The target was profilin from Caulochytrium protostelioides.

Target sequence: MNDLLNEGLLATKNIRHAAIVRRKDGAVKVMSPGNPFASKDFKMIEETFALADKTTPPTCGEPGFRFNDSKYTLVRCDDESIYAKNGKAGVVVTKTPQFYVAATYTTSMHASIAVEAVEKLSDYLRTKAAKSGS

Starting minibinder sequence: DDEDDEIREFAAYLTNIDLLRNFLKFIARALASGPVDERALRAFRDSLDDEDDRLHFAFLYRKFRRFVRKYGRRGARRLYRRFRRLLRRLAR

Structure prediction before any mutation:
Amino acid sequence: MNDLLNEGLLATKNIRHAAIVRRKDGAVKVMSPGNPFASKDFKMIEETFALADKTTPPTCGEPGFRFNDSKYTLVRCDDESIYAKNGKAGVVVTKTPQFYVAATYTTSMHASIAVEAVEKLSDYLRTKAAKSGS
Amino acid sequence: DDEDDEIREFAAYLTNIDLLRNFLKFIARALASGPVDERALRAFRDSLDDEDDRLHFAFLYRKFRRFVRKYGRRGARRLYRRFRRLLRRLAR
Repeated sequence: MNDLLNEGLLATKNIRHAAIVRRKDGAVKVMSPGNPFASKDFKMIEETFALADKTTPPTCGEPGFRFNDSKYTLVRCDDESIYAKNGKAGVVVTKTPQFYVAATYTTSMHASIAVEAVEKLSDYLRTKAAKSGS
Repeated sequence: DDEDDEIREFAAYLTNIDLLRNFLKFIARALASGPVDERALRAFRDSLDDEDDRLHFAFLYRKFRRFVRKYGRRGARRLYRRFRRLLRRLAR
């Protein structure tokens, strides 16, 4: 788990903070050093995905997305991914069967590289969950 | 049916003809030669001028991967044909 976050996300140099969080209870399986991720962030993720499941296509930009004590505007969202931005900075959160993968990036980072790294890691986790069969 | 509903939902994110044309080129390659390698994905992403376009592409490609996961390569070919017909209508 720690190697996934380090090699898949932090090594890109385009992610400020990252966390892999168990969906069933919000337990943080691994996170970047100094990540301020808290239970309120988990609740925000859960609420946002619950709204995305009920709209097709989702009305992005409403509501806002509070994460790590900052406020973002949703720009893309569906039942598997949330992309939210504040200027050039942003947040990406993905949903897999067992985990959320959440990451922030700063104005000096490349949002598309950060987002693609999170999506790639999430596809890996989906593959591992399918092989487990349980 | 659920597949047709998902194709319609996917199509709602294809908001302009240039975006549709570019996305179709990319998924045609994926259907012809199997999974797109990291180099090809990076090259296509870097060809987009605008960061918002790059983010939108990442989102569309994830929806495509999900579609292939759920409906297989045959479903992905149906998606491709549906989007090709949409492109032809918009290009008239």

Every binding outcome here was computed from predicted structures, and nothing was measured.

## Step 1: R45K/F59S

R45K/F59S was predicted to be very harmful, so the starting design remained the parent sequence. Binder R45 had formed a salt bridge with target E116, while F59, on binder helix 4, had rested against target R76, C77, D78 and Y83. The variant could not be placed reliably, and neither edit could be blamed alone.

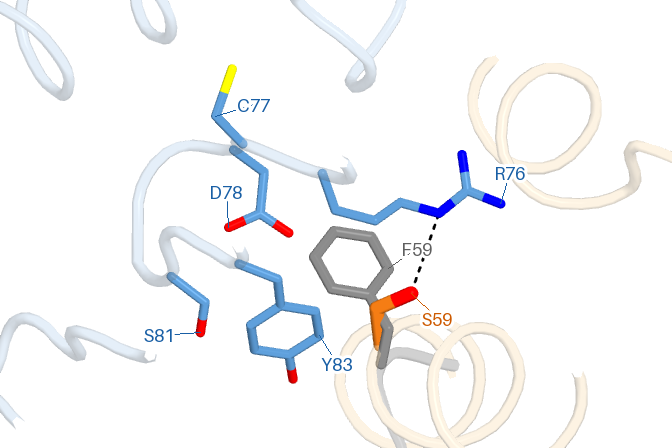
F59S near target R76, C77, D78 and Y83, with the old side chain gray, the new one orange and target residues blue. Throughout, dashed lines are the polar contacts of just the one model drawn; the text follows the consensus of the predictions, so the two can differ.

## Step 2: Y13E/R69K

With Y13E/R69K, the design was expected to be a weaker binder. On binder helix 1, Y13 had leaned on target P57, whereas glutamate only grazed target R76. Binder K69 lost the arginine's salt bridge to target E80. Either loss could have mattered, and both edits were dropped.

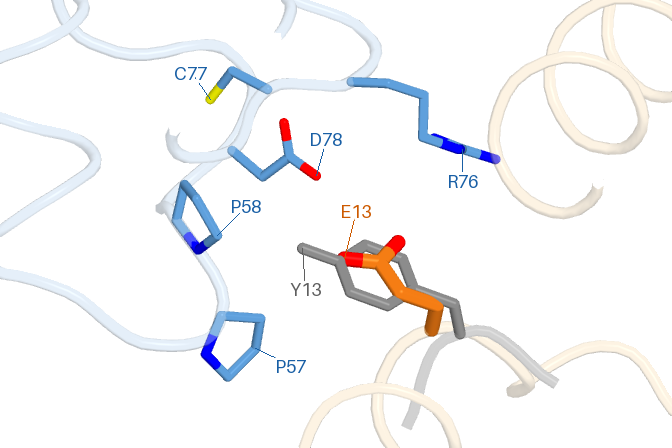
Y13E beside target P57, P58 and R76.

## Step 3: A58I

A58I was predicted to be helpful and entered the parent sequence. The helix 4 alanine had scarcely reached target Y83, V115 and E116, whereas isoleucine settled against S112 and E116 on the target helix. The larger, branched side chain probably filled spare room at the interface.

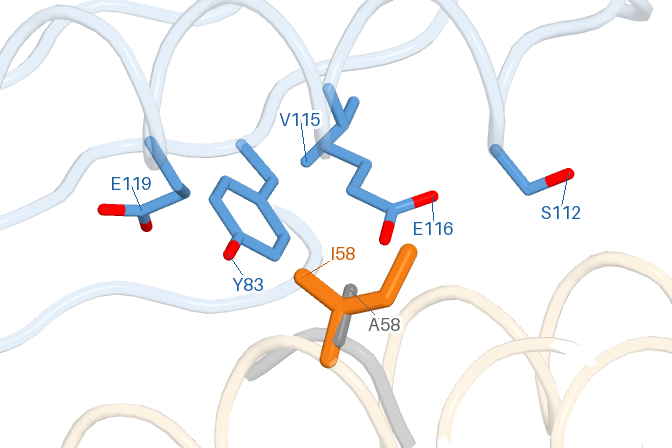
A58I with target Y83, S112, V115 and E116.

## Step 4: F59W

F59W was predicted to be harmless, but offered no advantage and was not kept. Tryptophan covered the same target residues as phenylalanine: R76, C77, D78, S81 and Y83. This patch apparently had room for a larger aromatic ring.

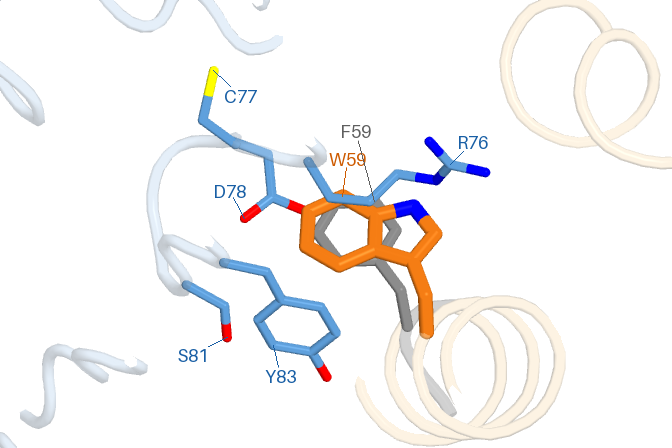
F59W against target R76, C77, D78, S81 and Y83.

## Step 5: E51V/L55Y

The E51V/L55Y variant was expected to be a much weaker binder and was discarded. Binder E51 had hydrogen-bonded to the backbone of target A111 and S112, and binder L55 had nestled against those residues and V115. No dependable binding arrangement emerged. Valine's side chain cannot make those bonds, and tyrosine may have been too bulky, but the effects were not separated.

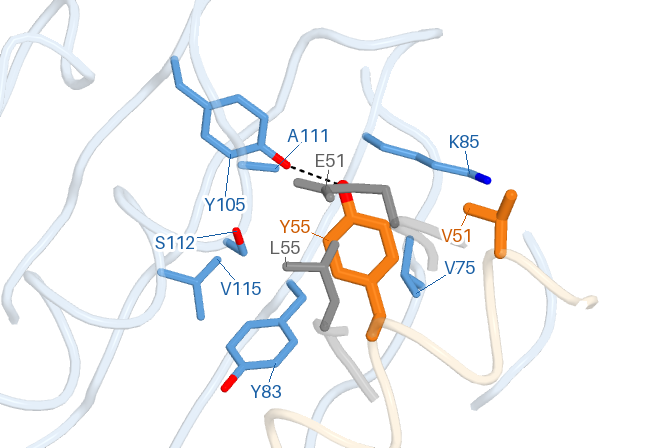
E51V/L55Y among target Y83, K85, A111, S112 and V115.

## Step 6: F59E

F59E was predicted to be severely harmful, and phenylalanine stayed. The ring had lain across the target strands around R76 and Y83, but with glutamate the binder's position became uncertain. Losing that nonpolar surface while bringing negative charge near target D78 was a plausible cause.

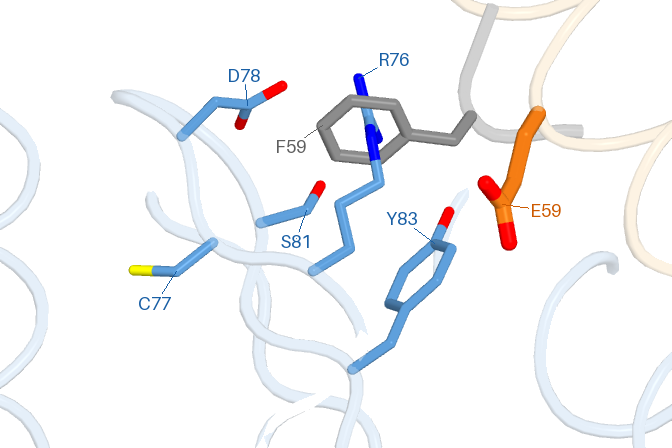
F59E near target R76, D78 and Y83.

## Step 7: F59Y/K63L

Together, F59Y/K63L were predicted to be harmful and were not retained. Tyrosine still met target R76 and Y83 but no longer lay against C77, D78 or S81. Binder L63 could not replace the lysine's salt bridge to target D78. The added hydroxyl, the missing charge or both could have been responsible.

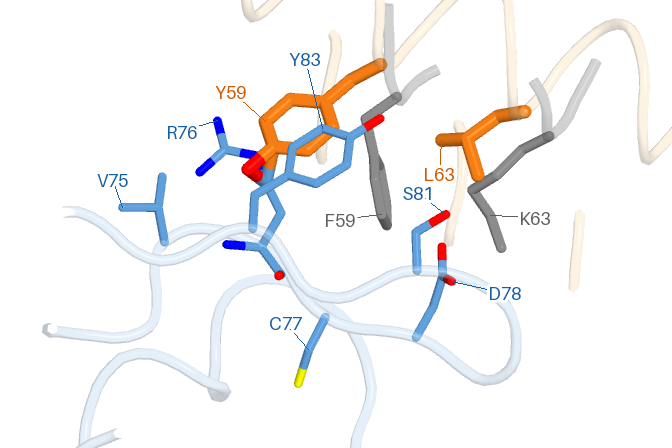
F59Y/K63L with target R76, D78, S81 and Y83.

## Step 8: R42V

R42V left predicted binding about the same and was not adopted. At this position on binder helix 3, both arginine and valine only brushed target E116, so there was probably little to lose in this parent sequence.

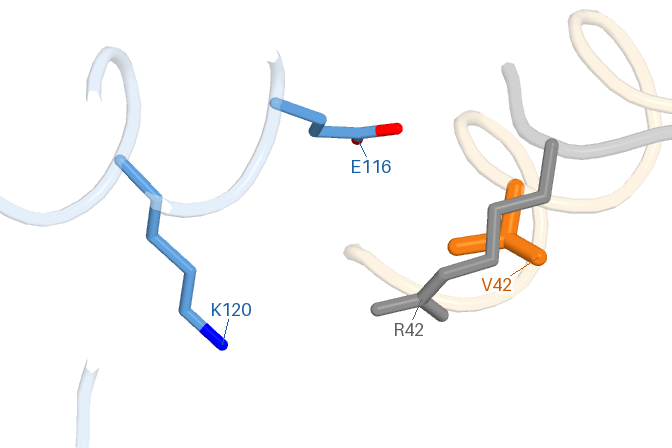
R42V near target E116 and K120.

## Step 9: E38K

The charge reversal E38K was predicted to be harmless, though it was not carried forward. It replaced a salt bridge from binder helix 3 to target K120 with neighboring positive charges. The contacts did not explain why this was tolerated.

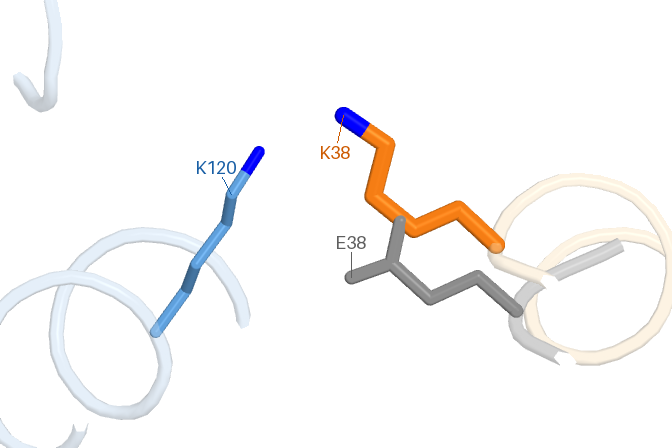
E38K beside target K120.

## Step 10: Y13F

With Y13F, the design was expected to bind about as well as the parent sequence, which stayed unchanged. Phenylalanine retained contact with target P57 but lost T56, P58 and the hydrogen bond to the target C77 backbone. The tyrosine hydroxyl therefore seemed dispensable.

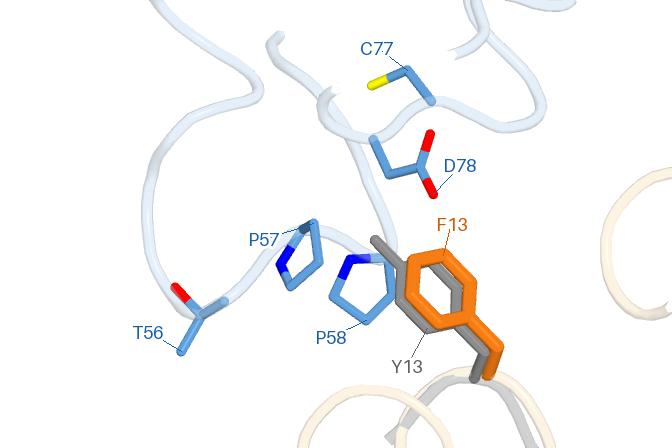
Y13F with target T56, P57, P58 and C77.

## Step 11: F59L

F59L was expected to give a weaker binder and was set aside. Of the target patch that phenylalanine had covered, leucine held only Y83, and binder Y13 also lost its bond to the target C77 backbone. Hydrophobicity alone appeared insufficient, perhaps because leucine lacks the reach and flat face of a ring.

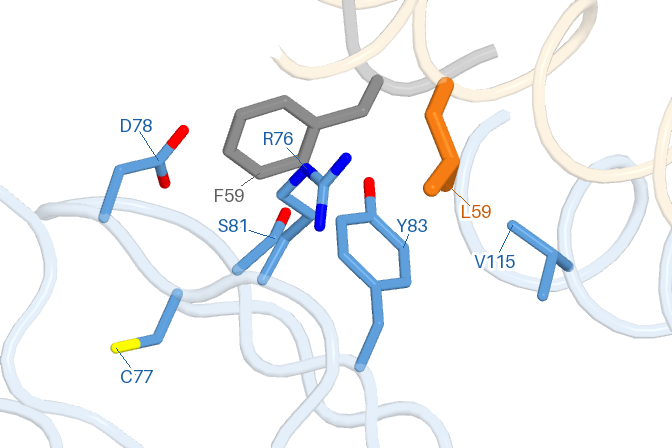
F59L among target R76, C77, D78, S81 and Y83.

## Step 12: F59R

F59R was predicted to be highly harmful and was rejected. The aromatic contacts around target Y83 gave way to a complex too uncertain to interpret. Although target D78 and E80 were nearby, a positive charge apparently could not substitute for the ring.

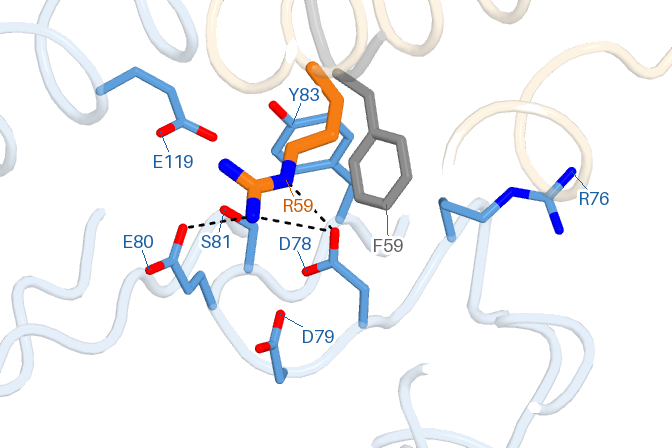
F59R near target R76, D78, E80 and Y83.

## Step 13: R54S/F59L

The R54S/F59L design was expected to be a far weaker binder and was dropped. Binder R54 had touched target S112, F59 had covered the target strands, and the variant had no reliable placement. Since F59L alone had been less damaging, shortening residue 54 probably added to the harm in this combination.

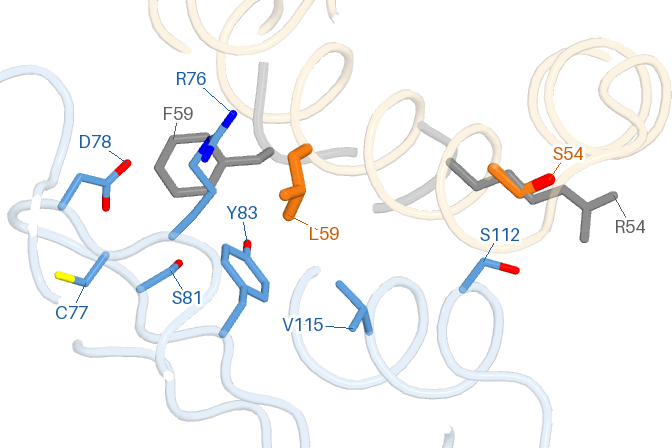
R54S/F59L with target R76, Y83, S112 and V115.

## Step 14: E9F

E9F was predicted to be harmless, without a gain, and was not kept. On binder helix 1, phenylalanine still touched target T56 but gave up the glutamate's hydrogen bond to it. That bond may have contributed little.

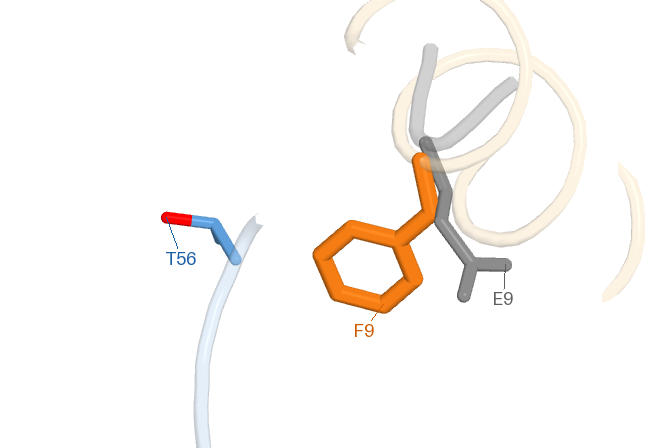
E9F beside target T56.

## Step 15: E51R/R66M

E51R/R66M was predicted to be harmful, leaving the parent sequence as it was. Binder residue 51 lost its hydrogen bonds to the target A111 and S112 backbone and instead put positive charge beside target K88. Binder M66 touched target E80 and R126 but lacked the arginine's salt bridges to D79 and E80. Either edit could have worsened the charge match.

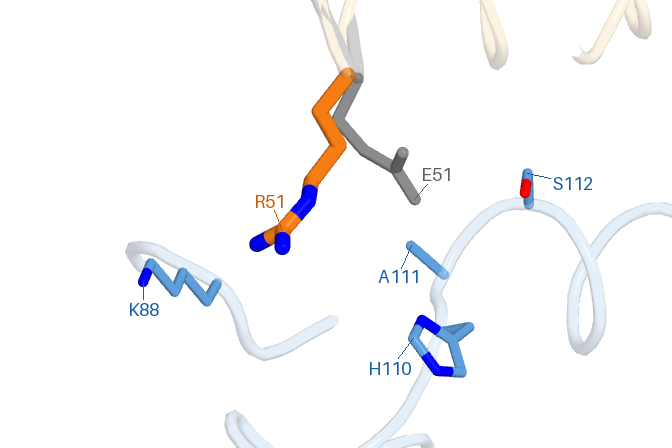
E51R near target K88, H110, A111 and S112.

## Step 16: D52N/R65K

With D52N/R65K, the design was expected to be a stronger binder, and both edits joined the parent sequence. Binder residue 52 traded a salt bridge with target R76 for a hydrogen bond to target K85, while K65 preserved the bridge to target D123. Elsewhere, binder R42 paired with target E116 and binder I58 reached target V115, although binder R54 left target S112. The gain may have reflected this wider adjustment and could not be assigned to either edit.

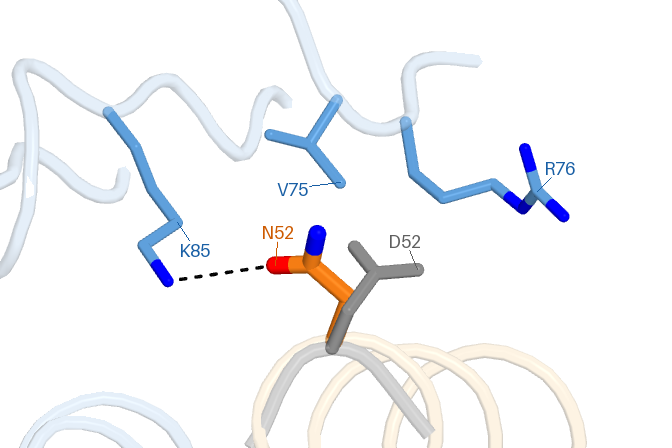
D52N with target V75, R76 and K85.

## Step 17: H56G

H56G was predicted to be helpful and was kept. The helix 4 histidine had lain against target V75 and R76 and hydrogen-bonded to R76, which glycine hardly touched. Binder Y13 also lost contact with R76. These losses did not explain the improvement, although relief of crowding was one possibility.

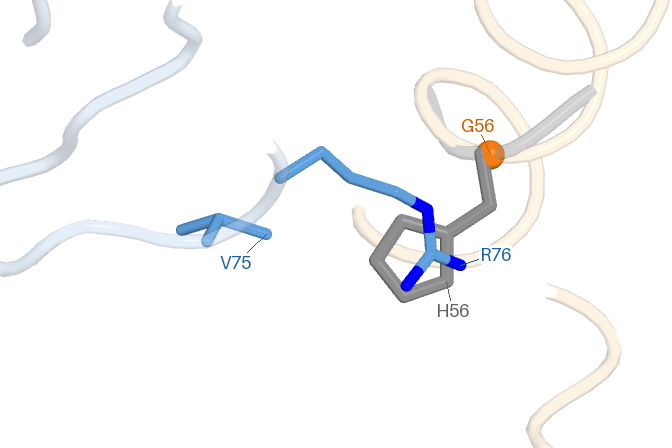
H56G beside target V75 and R76.

## The resulting design

The best design carried D52N/H56G/A58I/R65K. It was expected to be a much stronger binder than the starting design, and its interface was modelled with confidence.

Final sequence: DDEDDEIREFAAYLTNIDLLRNFLKFIARALASGPVDERALRAFRDSLDDENDRLGFIFLYRKFKRFVRKYGRRGARRLYRRFRRLLRRLAR

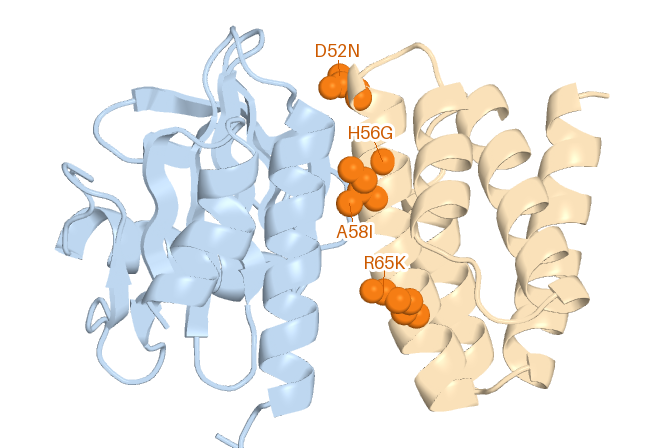
The whole final complex, with the target pale blue, the binder pale orange and side chains that differ from the start as orange spheres.

## What the predictions favored

The predictions favored an interface carried by binder helix 4, with phenylalanine or tryptophan at 59 lying across the target patch of R76, C77, D78, S81 and Y83. Beside it, binder L55 and I58 supplied aliphatic contact with the target helix around S112 and V115, isoleucine being preferred to alanine at 58. Glycine was favored over histidine at binder position 56, and N52 and K65 were favored as a pair.

Around this core, the best design kept positive binder residues R62, K63 and R66 facing the acidic target stretch D78 to E80, with binder R45 at target E116 and binder K65 at target D123. Binder E51 paired with target K85. These charges were not tested singly, so their individual importance remained uncertain. Binder positions 9, 38 and 42 tolerated the edits tried, and 13 accepted phenylalanine.

The clearest things to avoid, by prediction, were a charged residue or leucine at binder position 59. Paired edits also argued, less directly, against serine at 59, replacing E51, enlarging L55, shortening R54, making position 13 acidic, or removing the positive charges at 63 and 66.